Fitting a nanobody to a helix and loops of a Bro-N domain-containing protein

This site mixes greasy side chains with charged ones. A short helix carries methionines and a leucine among glutamates, while the nearby loops offer tryptophans, arginines and backbone groups able to form hydrogen bonds. A binder has to cover the nonpolar surface without leaving polar groups buried and unpaired. The target is a Bro-N domain-containing protein from Microbacteriaceae, and the binder is a nanobody of 115 residues.

Target sequence: MWPAWFPASCPPTDAVPASGVFYRLAANNPPVEEDFRSWMEEEMLGLRRRTWSVGRDCQASACSVFDDEAEVLRLREASGATRSRSVVSGDITGSGVMKHTPSGRNASHHSWWRPLNDTAWTRFA

Starting nanobody: QVQLQESGGGLVQAGGSLRLSCAVSGILANKLITYWYRQAPGKQRELVAIIGVLGSTSYADSAKGRFTISRDNTKNTVYLQMDNLKPEDTAVYYCNAKNIDGSYWGQGTQVTVSS

Backbone model:
């Protein structure tokens, strides 16, 4: 079951079952559920200004994860705001769906649409 | 109960301007992500503009430079200012808003742009 705030036709029909180990920056170590918010969630909760292109609402509703740890390390070092964050990894197998969504320098980027009450985030360390 | 009511549509000559309003009741408008959509006869509904909870905005390519989304928190209302209107802008315009609890729609307002 998907969160009620997912846009229509989201997740996309070409997304595949989530599987494998992925990497992400987390503000908390150990990570907490709030570290896995999508851009859409952050915007709806008024926690952080986020912008995305018109037509990208579905991708903005996903949790961003990466299959390449080195890419995440570069992202951490790209800004002073992110340098203190932890790189965490976890196996997302069996929780929702995913799609490879590369952009620019983020070739290993995946969109992970987390189901309502997802617990796979607890596997990240 | 959250309700959205659009107004400000009508008939306008090409090159003219209209301002659409989406009056929000039941919740503060600055607690919602608000969208303007439009649907022309025989076409799919398309997203025109977005304003976020913290005021960030985004526009479809067809709207950039001509349309401006804004919010007045004292009136609890979101606006779409439409300038340099063209016949292809003729459509029913809908506001849509969402928060963590759900998604809410108005009933729409007709905009007709004559040549």
């Amino acid at each position: 079951m998907w969160p009620a705030w997912f846009p229509a036709s989201c997740p996309p029909t070409d997304a595949v079952p989530a599987s494998g180990v992925f990497y992400r920056l987390a503000a908390n170590n150990p990570p907490v559920e709030e570290d896995f918010r999508s851009w859409m969630e952050e915007e709806m909760l008024g926690l952080r200004r986020r912008t995305w292109s018109v037509g990208r609402d579905c991708q903005a509703s996903a949790c961003s994860v990466f299959d390449d740890e080195a890419e995440v390390l570069r992202l951490r070092e790209a800004s002073g705001a992110t340098r203190s964050r932890s790189v965490v990894s976890g196996d997302i197998t069996g929780s929702g769906v995913m799609k490879h969504t590369p952009s620019g320098r983020n070739a290993s980027h995946h969109s992970w649409w987390r189901p309502l009450n997802d617990t796979a985030w607890t596997r990240f360390a | 109960q959250v309700q959205l009511q659009e107004s400000g549509g009508g008939l306008v000559q090409a090159g003219g301007s209209l301002r659409l309003s989406c009056a929000v009741s039941g919740i503060l408008a600055n607690k919602l992500i608000t969208y303007w959509y439009r649907q022309a006869p025989g076409k799919q509904r398309e997203l025109v503009a977005i304003i976020g909870v913290l005021g960030s905005t985004s526009y479809a390519d067809s709207a950039k430079g001509r349309f401006t989304i804004s919010r007045d928190n004292t009136k609890n209302t979101v606006y779409l200012q439409m300038d340099n209107l063209k016949p292809e802008d003729t459509a029913v315009y809908y506001c849509n808003a969402k928060n963590i609890d759900g998604s809410y729609w108005g009933q729409g307002t007709q905009v007709t742009v004559s040549s």

All structures and effects on binding here are computed estimates, presumably reasonable but not measured. Residues are numbered sequentially along each chain, without an antibody numbering scheme. Each mutant is made from the template, meaning the best design so far, and every replacement is in the nanobody.

In the starting model, Ile33 of CDR1 and Val53 of CDR2 lie against target Glu43 and Met44 on the helix, and binder Leu54 meets the loop that follows. Binder Tyr35 hydrogen-bonds to target Asp57, and binder Ser58 to the backbone of target Trp52. The nanobody's Leu47 and Ile50 cover target Val54, while Lys98 and Ile100 of CDR3 reach target Trp5.

With Leu54→Asp in CDR2, the nanobody's engagement with the target likely fades. The leucine rests on target Gly46, Arg48 and Arg49, and its backbone hydrogen-bonds to target Glu43 and Arg49. A carboxylate might seem a natural partner for the arginines, yet the mutant cannot be placed reliably on the target. The inference is that this loop offers mainly a packing surface, made of backbone and the arginines' hydrocarbon stems, which a short, charged side chain covers poorly.

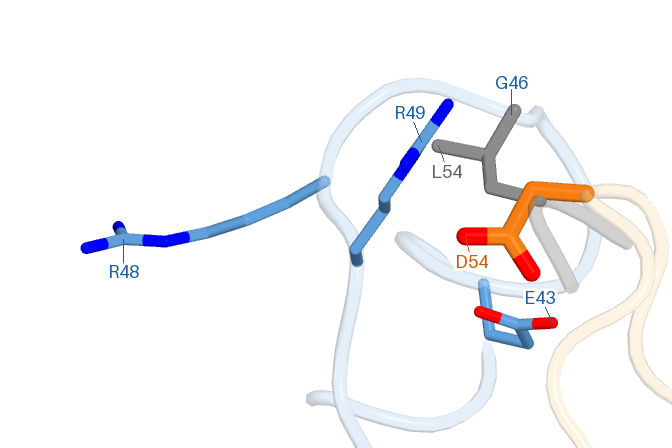
Leu54→Asp beside target Glu43, Gly46, Arg48 and Arg49, with the old side chain in gray, the new one in orange and target residues in blue. Each close-up shows one of several predicted models, with close polar atoms joined by dashes; the text goes by what most predictions agree on, which may be fewer bonds.

For Asn99→Gln in CDR3, the predicted call is worse. The asparagine only grazes target Trp5 and Met44, but lengthening it by a methylene leaves the binding mode uncertain. Such faint contacts do not explain the loss. The residue may help shape the loop between binder Lys98 and Ile100.

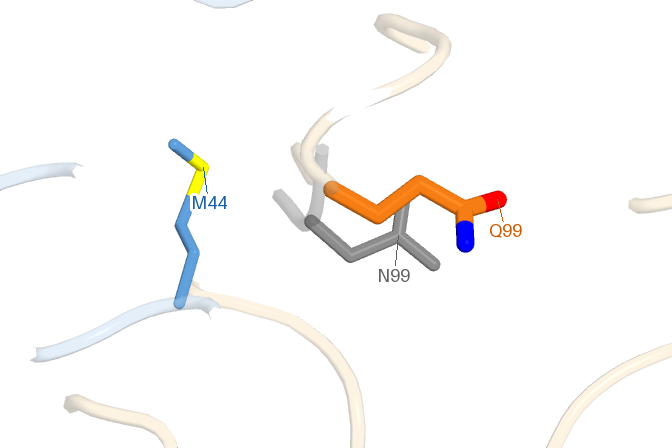
Asn99→Gln, shown with target Met44.

The Ile33→Asn mutant should bind the target less avidly than the template. Isoleucine lays a branched hydrocarbon against target Glu43 and Met44, and with asparagine no dependable complex emerges. An amide probably pays for shedding its water here and gets little back from the methionine.

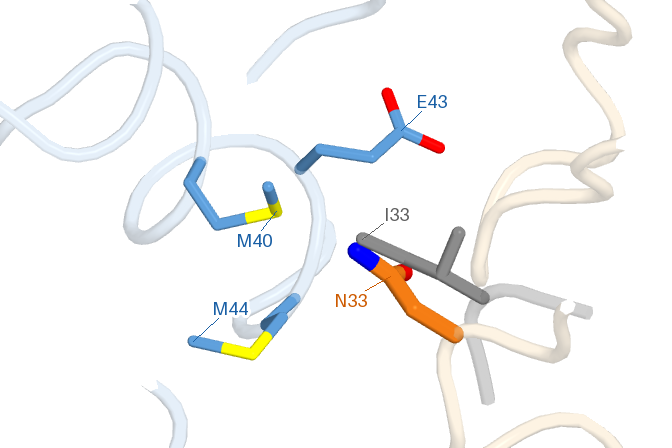
Ile33→Asn near target Met40, Glu43 and Met44.

Leu28→Ile, in CDR1, is predicted to leave the nanobody binding just as tightly. Neither isomer keeps up any contact with the target, so moving the branch point plausibly matters little. The template keeps its leucine.

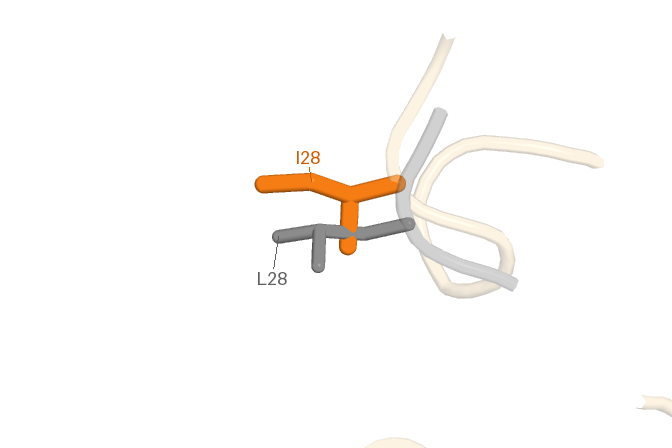
Leu28→Ile, with no target residue near enough to draw.

The Val53→Phe variant's modelled engagement with the target weakens. Valine sits against target Glu43 and Met44, close enough for its backbone to hydrogen-bond to Glu43. The phenylalanine version has no trustworthy placement, perhaps because the ring needs more room than this close approach allows.

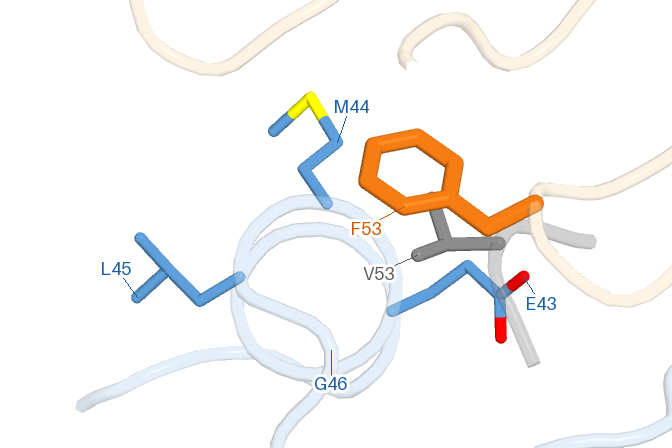
Val53→Phe alongside target Glu43, Met44, Leu45 and Gly46.

For Val53→Tyr, the computed call is worse. Valine's fit against the helix again gives way to an uncertain complex. Adding a hydroxyl does not rescue the ring, which suggests that bulk or shape is the trouble with both aromatics.

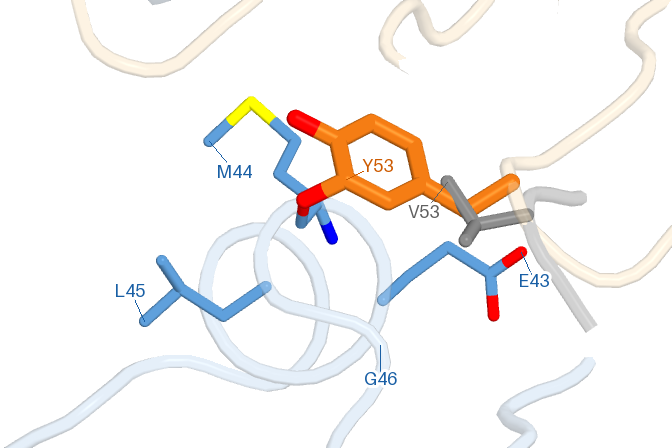
Val53→Tyr with the target stretch from Glu43 to Gly46.

The double mutant Tyr35→Trp and Ile100→Tyr should bind about as well as the template does. In CDR1, tryptophan preserves the hydrogen bond to target Asp57 and leans on target Met40, where tyrosine leans on Asp57 itself. In CDR3, Tyr100 trades isoleucine's contact with target Trp5 for contacts with Glu41, Met44 and Leu45, including a hydrogen bond to Glu41. Meanwhile, binder Lys98 loses its hydrogen bond to the Trp5 backbone. Gains on the helix may offset losses elsewhere, though the two replacements cannot be judged separately. Neither is kept.

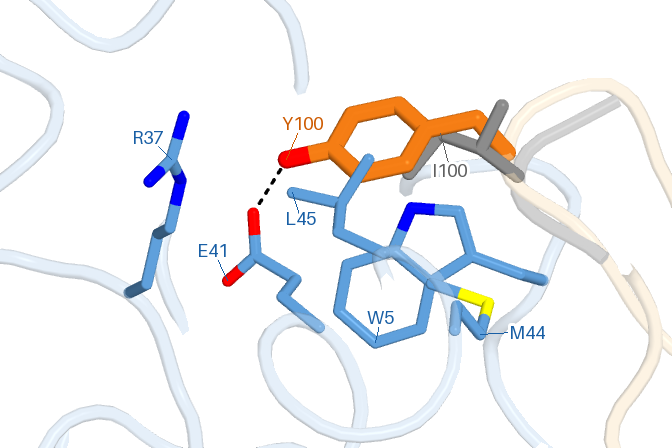
Ile100→Tyr among target Trp5, Arg37, Glu41, Met44 and Leu45.

Together, Tyr35→Phe and Val53→Gly are expected to leave the nanobody binding less tightly. Phenylalanine lacks the hydroxyl for bonding to target Asp57, and glycine has no side chain to set against target Glu43 and Met44. The mutant finds no well-defined position, and either change could be responsible. The starting design remains the template.

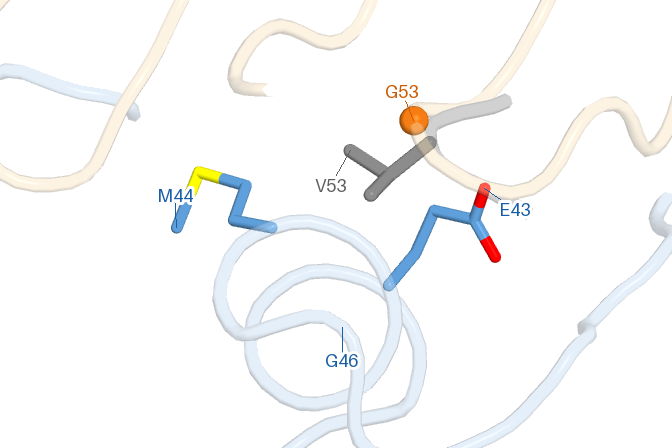
Val53→Gly next to target Glu43, Met44 and Gly46.

With Ile33→Tyr and Ser58→Asn, predicted engagement with the target intensifies. Tyr33 stays on target Glu43 but touches Met40 in place of Met44. Asn58, in CDR2, retains serine's hydrogen bond to the backbone of target Trp52 and also reaches target Val54. Elsewhere, binder Lys98 picks up target Met40, and binder Ile50 lets go of Val54. This comparison cannot assign the gain to either replacement, and both pass into the new template.

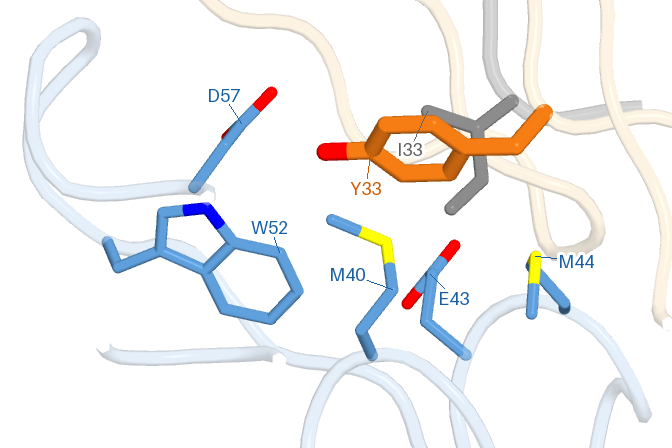
Ile33→Tyr amid target Met40, Glu43, Met44, Trp52 and Asp57.

For Tyr33→Met, the predicted call is no real difference. The flexible thioether touches target Met44 and Trp52 as well as the tyrosine's partners, Met40 and Glu43, while binder Lys98 stops resting on target Trp5. An aromatic ring appears dispensable here, and touching more residues does not by itself improve a design. Tyr33 stays.

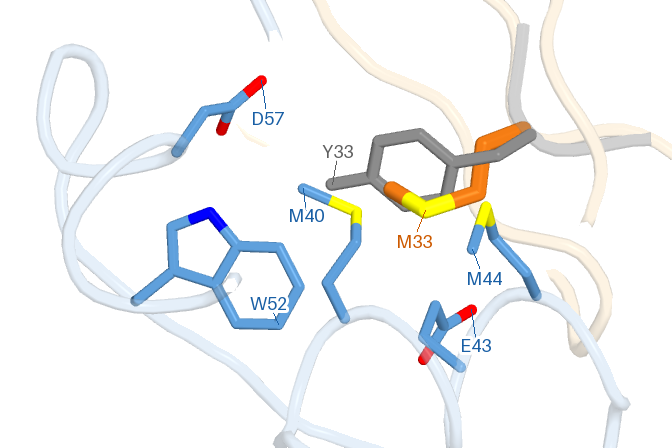
Tyr33→Met, with target Met40, Glu43, Met44, Trp52 and Asp57 drawn.

The Leu54→Ala mutant should hold the target less avidly than the template. Leucine spans target Gly46, Arg48 and Arg49, with a backbone hydrogen bond to Arg49, and trimming it to a methyl group leaves no convincing arrangement. Since alanine and aspartate both fare badly, lost nonpolar bulk is a likelier shared cause than charge.

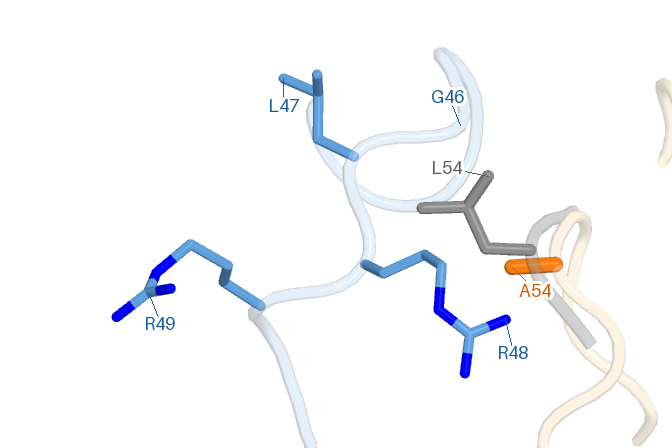
Leu54→Ala by target Gly46, Leu47, Arg48 and Arg49.

By prediction, Asn99→Asp leaves the nanobody binding less tightly. Aspartate is nearly the same shape as the asparagine that brushes target Trp5 and Met44, yet the complex becomes doubtful. Again the contacts offer no explanation. Sensitivity to both length and charge would fit a structural role for this amide within CDR3.

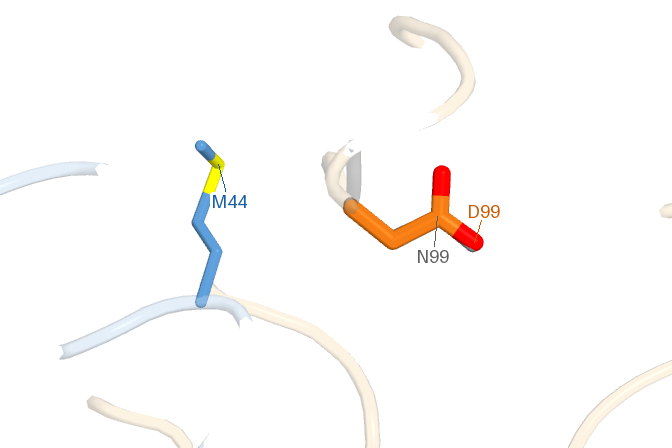
Asn99→Asp near target Met44.

The Leu54→Phe variant's computed engagement with the target strengthens. The ring keeps leucine's contacts with target Gly46, Arg48 and Arg49 and extends to Glu43. Binder Ile100 also gains target Leu45, while binder Val53 loses touch with Gly46. A broad, flat face probably suits the exposed backbone of a glycine and the arginines beside it, in keeping with the losses from smaller residues here. Phe54 joins the template.

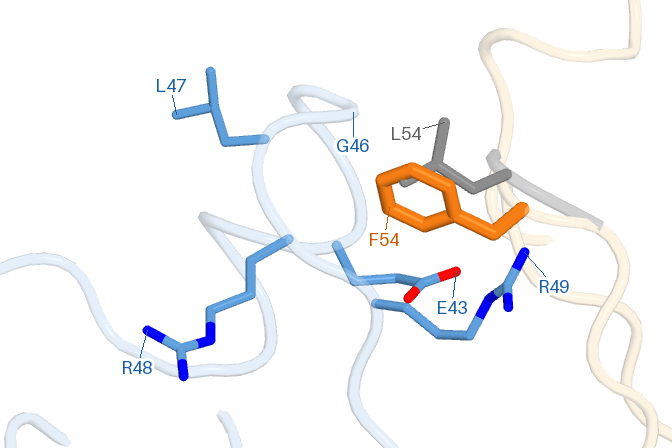
Leu54→Phe with target Glu43, Gly46, Leu47, Arg48 and Arg49.

For Tyr33→His, the modelled call is far worse. In this template the tyrosine lies against target Met40, Glu43 and Trp52, whereas the histidine mutant has no reliable fit. Histidine is aromatic but smaller and more polar. Taken with the asparagine result, this suggests that the patch needs a largely hydrophobic partner.

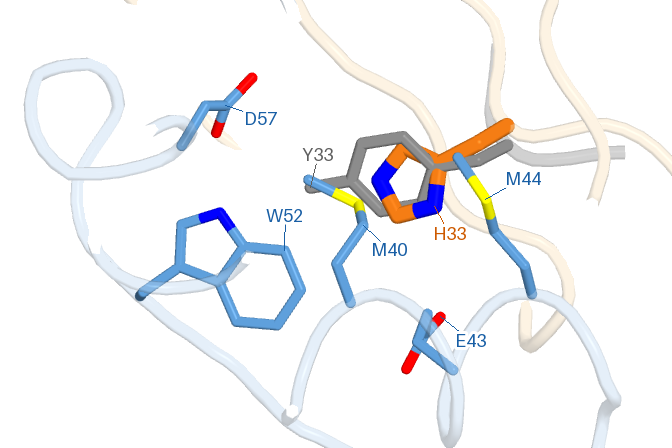
Tyr33→His among target Met40, Glu43, Met44, Trp52 and Asp57.

The Ser103→Asn mutant, altered in CDR3, should bind the target more avidly than the template. Serine hardly reaches target Ala4, while asparagine forms a hydrogen bond to its backbone. The longer polar side chain seems to close a small gap at the edge of the interface. Asn103 is carried forward.

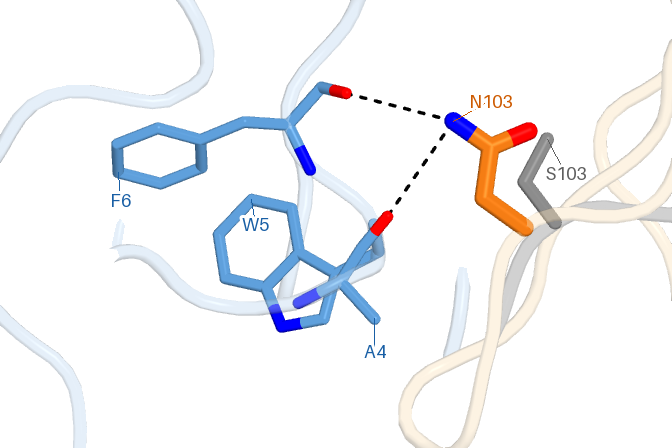
Ser103→Asn beside target Ala4, Trp5 and Phe6.

Asn30→Asp, in CDR1, is expected to leave binding about as tight as before. Neither residue makes a lasting contact with the target. The same exchange is costly at position 99, so its effect evidently depends on the surroundings. The template retains Asn30.

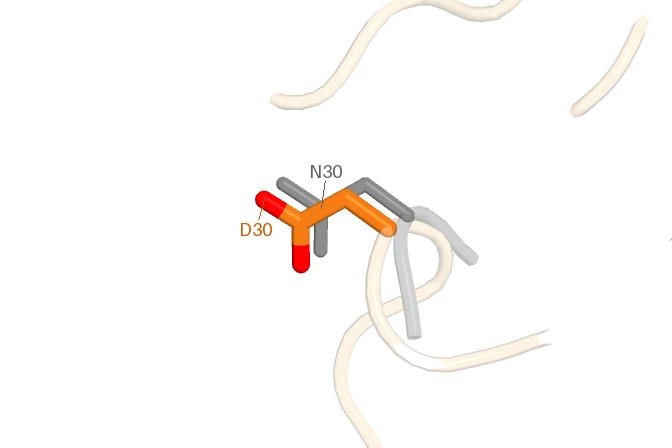
Asn30→Asp, with no target residue within drawing range.

With Tyr33→Ile, which restores the starting residue, predicted engagement intensifies greatly. In this template the tyrosine contacts target Met40, Glu43, Trp52 and Asp57 and hydrogen-bonds to Asp57. Isoleucine gives up Met40 and Asp57, keeps Glu43 and Trp52, and recovers Met44. Around it, the nanobody's framework Leu47 gains target Asp57, its Ile50 returns to target Val54, its Asn58 shifts from Val54 to target Ser53, and its Ile100 loses target Glu41. The compact hydrophobic side chain may let the two surfaces settle together better. The result hints that Asn58 drove the earlier paired gain, but the template has changed since then, so that remains unproven. Ile33 is adopted.

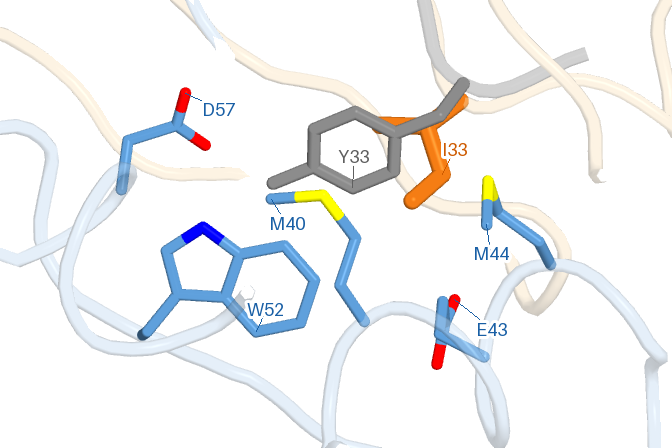
Tyr33→Ile, shown with target Met40, Glu43, Met44, Trp52 and Asp57.

This mutant is the best design overall, with a confidently modelled interface and a predicted standing far above the start. Its net replacements are Leu54→Phe, Ser58→Asn and Ser103→Asn.

Final nanobody: QVQLQESGGGLVQAGGSLRLSCAVSGILANKLITYWYRQAPGKQRELVAIIGVFGSTNYADSAKGRFTISRDNTKNTVYLQMDNLKPEDTAVYYCNAKNIDGNYWGQGTQVTVSS

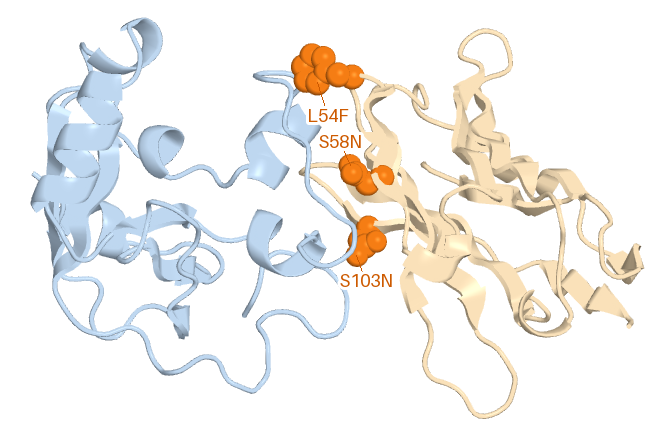
The final complex, with the target in pale blue, the nanobody in pale orange and the side chains that differ from the start as orange spheres.

Against this target, the predictions favor compact hydrophobic residues on the helix and a broad one on the loop after it. Binder Ile33 and Val53 cover target Glu43 and Met44, and binder Phe54 spreads over target Gly46, Arg48 and Arg49. Further nonpolar contact comes from the nanobody's Leu47 and Ile50 on target Val54 and its Ile100 on target Trp5 and Leu45, though none of these three is tested alone.

Around that core, the favored design pairs polar side chains largely with the target's backbone: binder Asn103 with Ala4, Asn58 with Trp52, and Lys98 with Trp5. Binder Tyr35 and Ser56 add hydrogen bonds to target Asp57 and Arg49, respectively. Among these polar residues, only Asn103 has its benefit isolated by a single replacement.

The predictions argue against asparagine or histidine at binder position 33, aromatic rings at 53, and small or acidic residues at 54, despite the neighboring arginines. They also favor keeping Asn99, however little of the target it touches.